The target is region 4 (type 2) domain-containing RNA polymerase sigma factor 70 protein from Streptomycetaceae.

Target sequence: MDKPPSPFEQLADLAAGDATLDQAVALTAALAAIPDLQKWLREQRQRVVRTVHERDGISYTDMAPTLGVKPERVSGIARGHSRTPRKKSSDQ

Starting minibinder: PSPYELWEMMKGYLEKAEKNLDAERFINGIKYVLREAKKLSPEARKIFEKREKDLEEAEKIPNNFAKLDELHDLAEMVIETLVKLIEAEEQ

All structures and outcomes here are computed predictions, untested by experiment.

Trial 1 puts lysine in place of the binder's Glu76 and threonine in place of Val78. Glu76 lies against target His81 and forms a salt bridge with target Arg83, while Val78 has no steady target contact. Predicted binding is weaker. The variant cannot be placed on the target with confidence, plausibly because a positive charge now faces an arginine, though the threonine may contribute.

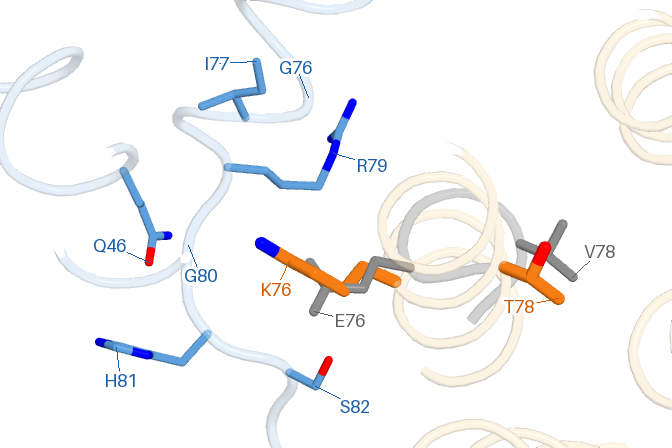
Lysine in place of Glu76 and threonine in place of Val78, with old side chains gray, new ones orange, and target residues including Arg79, Gly80 and His81 blue. Throughout, dashed lines are the polar contacts of just the one model drawn; the description keeps to bonds found in a majority of the models.

Trial 2 tries tyrosine in place of Trp7, which hydrogen-bonds to the backbone of target Arg83 and rests against Arg83, Thr84 and Pro85. Predicted binding is essentially unchanged, and the starting design remains the running best. Tyrosine keeps the hydrogen bond and the proline contact, which may be the parts that matter.

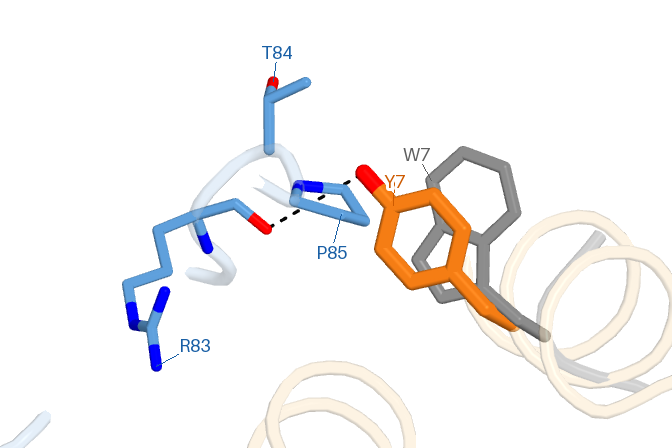
Tyrosine in place of Trp7, beside target Arg83, Thr84 and Pro85.

Trial 3 combines glycine in place of Asp73 with tyrosine in place of Met77. The aspartate pairs with target Arg42 and Arg73, and the methionine touches target Glu72. The combination is computed to be about neutral and is not kept. Tyrosine still touches Glu72, but glycine gives up the salt bridges. The binder shifts and its Glu18 pairs with target Lys39 and Arg42, perhaps offsetting the loss.

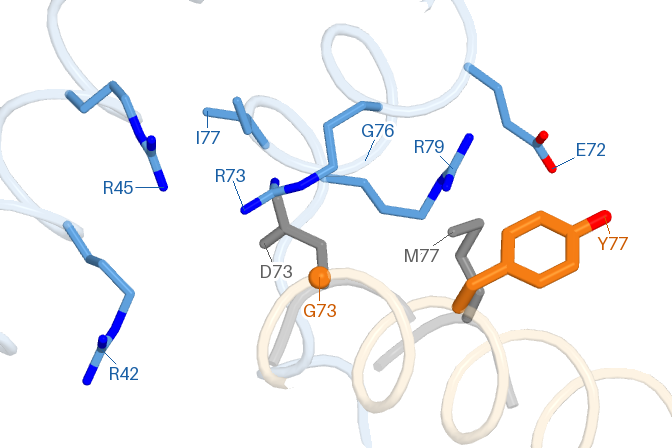
Glycine in place of Asp73 and tyrosine in place of Met77, with target Arg42, Glu72 and Arg73.

Trial 4 introduces glutamine in place of His72, which lies against target Arg42 and hydrogen-bonds to it. The modelled interface improves, and this design becomes the running best. Glutamine stays against Arg42 but bonds to target Gln38, while binder Asp73 gains a salt bridge to target Arg45. These polar links apparently outweigh lost contacts with target Arg83, including its salt bridge to binder Glu76.

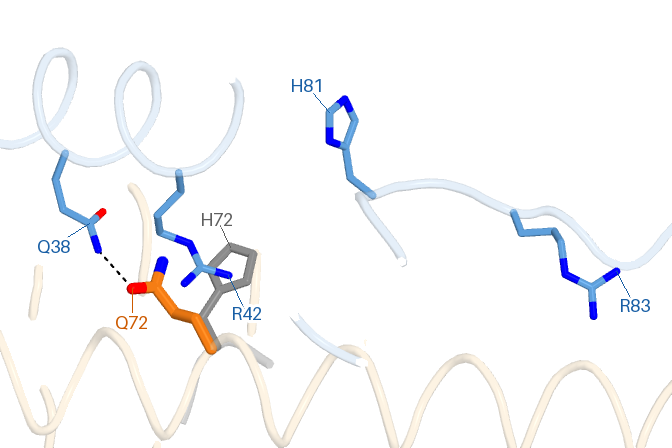
Glutamine in place of His72, with target Gln38, Arg42, His81 and Arg83.

Trial 5 puts isoleucine in place of Gln72 and leucine in place of Asp73. The glutamine contacts target Gln38 and Arg42, and the aspartate pairs with target Arg42, Arg45 and Arg73. This variant is expected to be a weaker binder. No reliable bound arrangement emerges, probably because hydrocarbon side chains offer this arginine cluster neither hydrogen bonds nor an opposite charge.

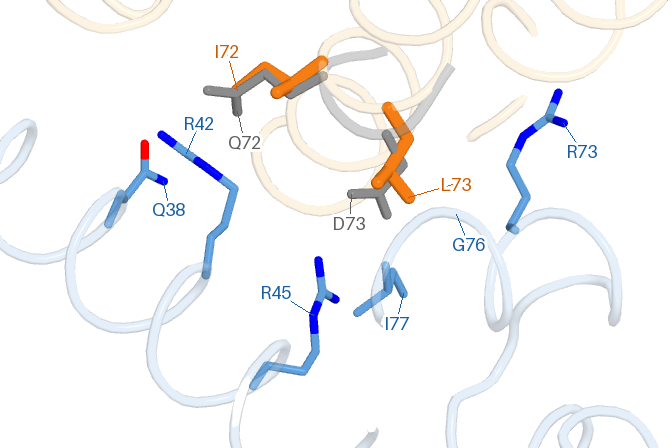
Isoleucine in place of Gln72 and leucine in place of Asp73, with target Gln38, Arg42, Arg45 and Arg73.

In trial 6, the only substitution is glycine in place of Asp73, the partner of those same arginines. Predicted binding is reduced. Glycine only grazes target Arg42 and Arg73, and new contacts elsewhere, with target His81 and Lys70, seem not to repay the missing salt bridges.

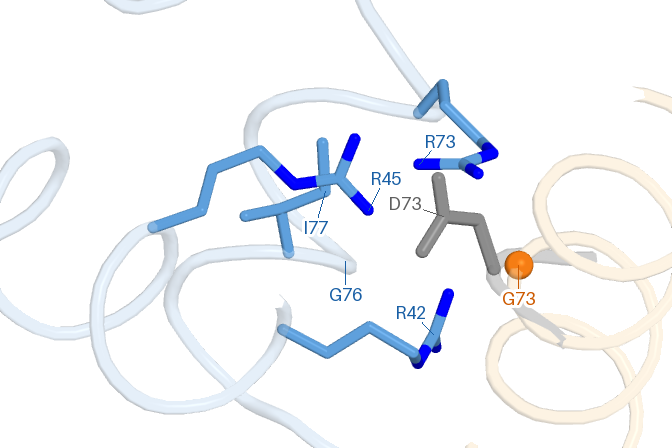
Glycine in place of Asp73, facing target Arg42, Arg45 and Arg73.

Trial 7 brings aspartate in place of Tyr4, aspartate in place of Trp7 and tyrosine in place of Met77. Tyr4 has no consistent partner, Trp7 covers target Thr84 and Pro85, and Met77 meets target Glu72. The modelled interface deteriorates. The binder shifts, both aspartates merely brush target Arg86, and Tyr77 meets target Arg79. Target Pro85 loses its contacts with binder positions 7 and 83, making removal of the aromatic ring at 7 a likely, though unproven, cause.

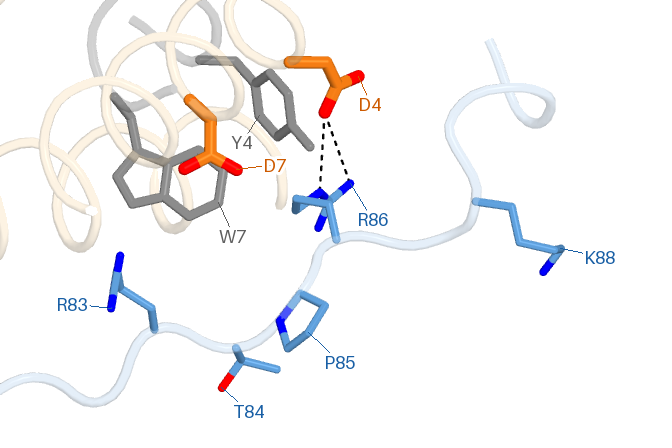
Aspartates in place of Tyr4 and Trp7, with target Thr84, Pro85, Arg86 and Lys88.

Trial 8 has tyrosine in place of Trp7, lysine in place of Arg25 and aspartate in place of Glu76. Trp7 rests on target Thr84 and Pro85, Arg25 has no lasting target contact, and Glu76 now lies against target Gly80. Predicted binding is about the same, so the running best stands. Tyrosine holds Pro85, while aspartate pairs with target Arg42 and hydrogen-bonds to target His81. Each substitution preserves the side chain's chemical class, which probably explains the tolerance.

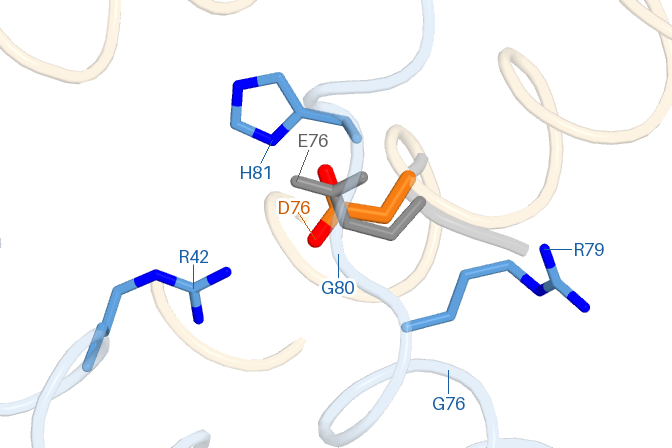
Aspartate in place of Glu76, with target Arg42, Gly80 and His81.

Trial 9 sets lysine in place of Leu21, glutamine in place of Glu70 and threonine in place of Glu76. The old residues touch target Pro35, Arg73 and Gly80, respectively. Together the substitutions are computed to be unfavorable. Lysine adds a hydrogen bond to target Gln38, glutamine trades a salt bridge with Arg73 for a hydrogen bond, and threonine sits against target Gly76 and Gly80. Every change makes the binder less negative, which probably suits this basic surface poorly.

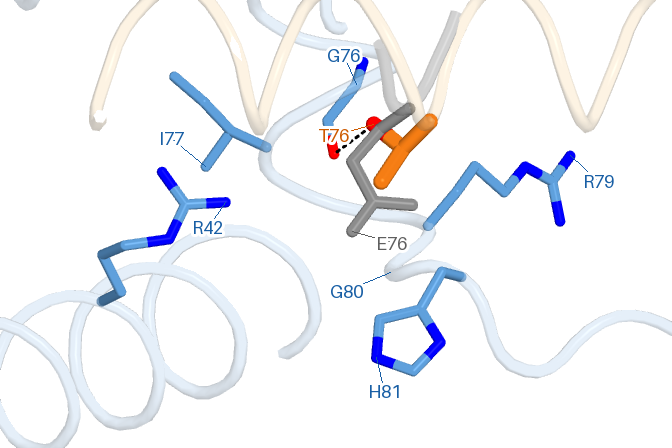
Threonine in place of Glu76, with target Gly76, Gly80 and His81.

Trial 10 uses methionine in place of Lys11, leucine in place of Ile30 and glycine in place of Asp73. Lys11 hardly reaches target Ser82, Ile30 has no steady partner on the target, and Asp73 pairs with the arginine cluster. Predicted binding is stronger, and all three substitutions enter the running best. Methionine settles against target Arg83, which gains salt bridges to binder Glu18 and Glu76. Since Gly73 alone is unfavorable, the gain plausibly comes from exchanging a positive side chain near Arg83 for a nonpolar one. Leu30 makes no steady target contact but could help indirectly.

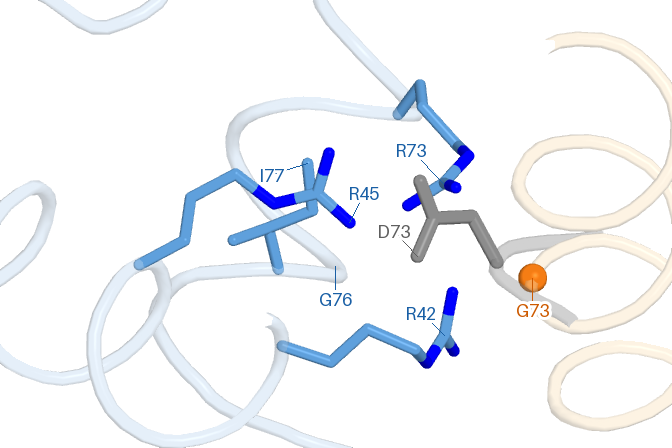
Glycine in place of Asp73, shown with target Arg42, Arg45 and Arg73.

Trial 11 tests serine in place of Asp69, which forms salt bridges with target Arg42, Arg45 and Arg73 and backbone hydrogen bonds to Arg42 and Arg73. Predicted binding is far weaker. Only the backbone bond to Arg73 survives. This single substitution is good evidence that the cluster needs a carboxylate here, a role that a neutral hydroxyl cannot fill.

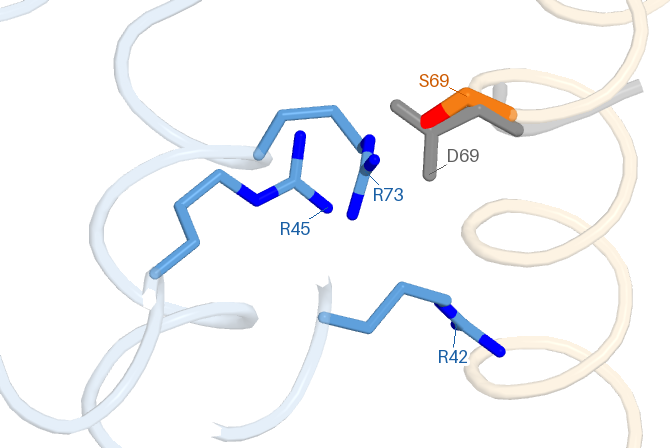
Serine in place of Asp69, with target Arg42, Arg45 and Arg73.

Trial 12 pairs methionine in place of Leu21 with tyrosine in place of Gly73. The leucine touches target Pro35, and the glycine scarcely meets target Arg42 and Arg73. The modelled interface deteriorates sharply. Methionine contacts target Pro35 and Gln38, while tyrosine bonds to the backbone of target Glu72 and presses on target Arg73, Gly76 and His81. However, binder Arg51 and Glu57 lose their salt bridges to target Glu72 and Lys70, so the added bulk may disturb the neighboring fit.

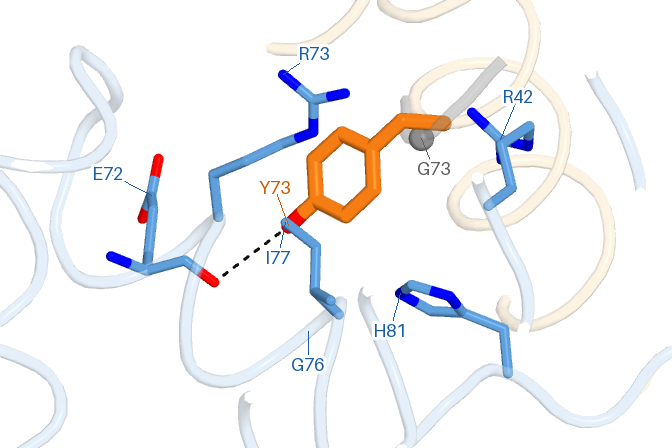
Tyrosine in place of Gly73, with target Glu72, Arg73, Gly76 and His81.

Trial 13 puts lysine in place of Arg25 and tyrosine in place of Asn64, neither of which steadily contacts the target. The result is expected to be a stronger binder and becomes the running best. The new side chains also lack steady target contacts. Binder Leu21 gains a contact with target Ile34, but the contacts do not clearly explain the improvement.

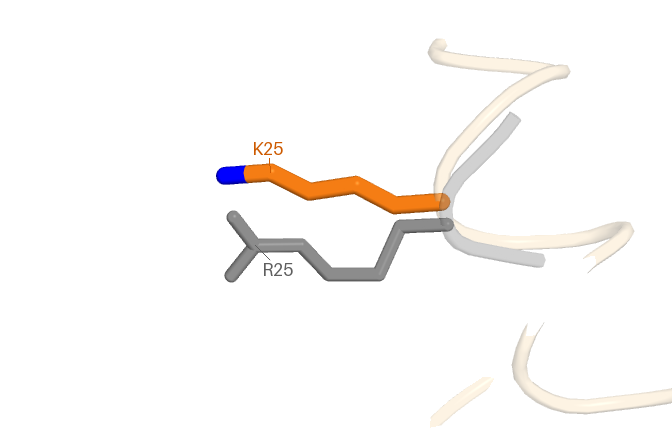
Lysine in place of Arg25, with no target residue near enough to be drawn.

Trial 14 takes tyrosine in place of Trp7 and glutamate in place of Val83. Trp7 bonds to the backbone of target Arg83 and touches Pro85, while Val83 lies along target Arg83, Thr84 and Pro85. Predicted binding is greatly reduced. Tyrosine keeps only the proline contact, glutamate just skims target Arg86, and binder Glu76 and Ile79 lose hold of Arg83. Because Tyr7 is tolerated in earlier trials, the likelier cause is a charged side chain where valine provided close nonpolar packing.

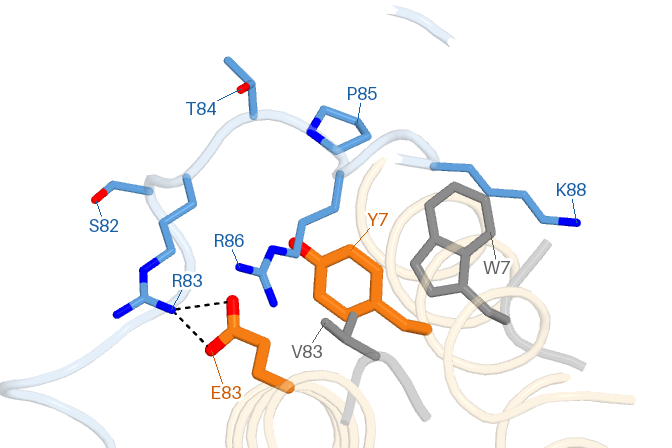
Tyrosine in place of Trp7 and glutamate in place of Val83, with target Arg83, Thr84, Pro85 and Arg86.

Trial 15 introduces tryptophan in place of Gly73 and glutamine in place of Glu76. The glycine makes little contact, whereas the glutamate pairs with target Arg42 and Arg83 and touches target His81. The pair is computed to be strongly unfavorable. Tryptophan lies on target Glu72 and Arg73, glutamine replaces the salt bridges with a hydrogen bond to Arg83, and binder Glu80 loses target His81 and Ser82. Crowding and lost charge may both contribute.

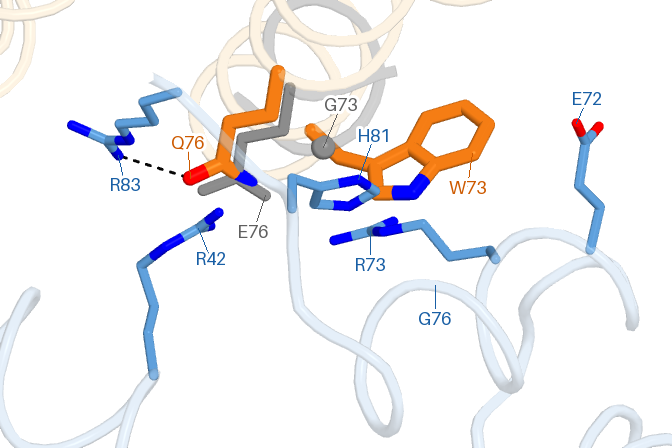
Tryptophan in place of Gly73 and glutamine in place of Glu76, with target Arg42, Arg73, His81 and Arg83.

Trial 16 tries phenylalanine in place of Leu14, which touches target Arg83, and proline in place of Asp69, which engages the arginine cluster. The variant is expected to be a much weaker binder, and its position on the target is uncertain. Proline removes the carboxylate and may distort the helix, although an effect of the phenylalanine cannot be excluded.

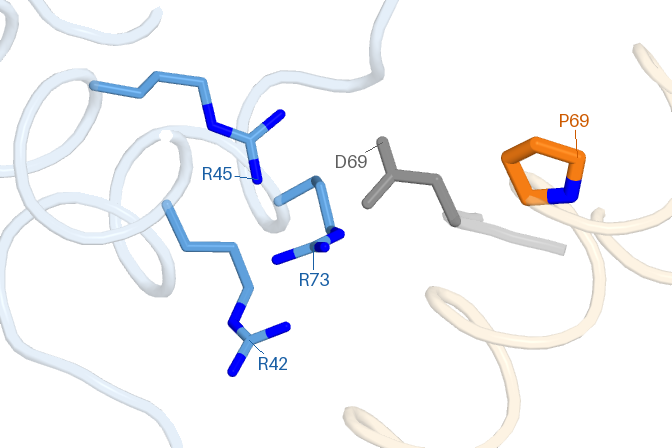
Proline in place of Asp69, with target Arg42, Arg45 and Arg73.

Trial 17 combines tyrosine in place of Leu21, aspartate in place of Gly73 and tryptophan in place of Ile86. Leu21 contacts target Ile34, Pro35 and Gln38, Gly73 grazes target Arg42 and Arg73, and Ile86 touches target Pro85. Predicted binding is much weaker. Tyrosine loses Ile34, and aspartate bonds to target His81 without recovering its former salt bridges. Tryptophan meets Pro85 while binder Trp7 loses it, suggesting that the larger rings disrupt the existing fit.

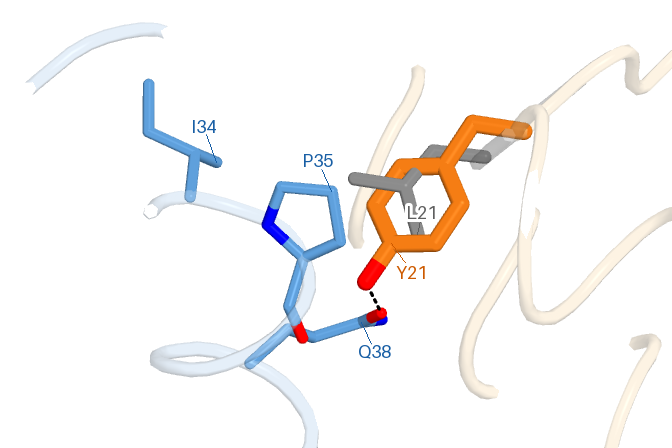
Tyrosine in place of Leu21, with target Ile34, Pro35 and Gln38.

The best design overall comes from trial 13. It carries Met11, Lys25, Leu30, Tyr64, Gln72 and Gly73, its interface is modelled with confidence, and its predicted binding is far stronger than that of the starting design.

Final sequence: PSPYELWEMMMGYLEKAEKNLDAEKFINGLKYVLREAKKLSPEARKIFEKREKDLEEAEKIPNYFAKLDELQGLAEMVIETLVKLIEAEEQ

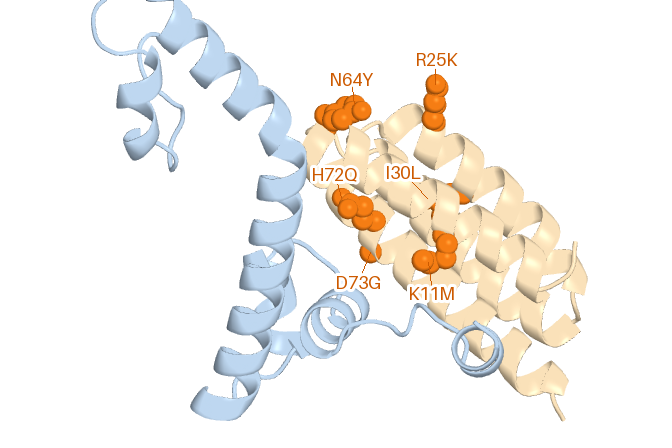
The whole final complex, with the target pale blue, the binder pale orange and side chains that differ from the start as orange spheres.

For this target, the predictions favor an acidic binder helix facing the arginines. The clearest requirement is Asp69, paired with target Arg42, Arg45 and Arg73. Binder Glu70, Glu76 and Glu80 extend the charge pairing, and position 76 appears to accept either acidic residue. At binder position 72, glutamine is favored over histidine, probably for its reach to target Gln38.

The predictions also favor snug nonpolar packing along target Arg83 to Pro85, supplied by an aromatic ring at binder position 7 together with Met11, Leu14, Ile79, Val83 and Ile86. Binder Leu21 plays a similar part at target Ile34 and Pro35. At binder position 73, aspartate is favored over glycine in the only direct comparison, although the best design carries glycine.

The change most clearly to avoid is loss of the charge at binder position 69. Combined substitutions also argue, less directly, against neutral or positive residues at 76, acids at 7 or 83, bulky side chains at 73, and large rings at 21 and 86.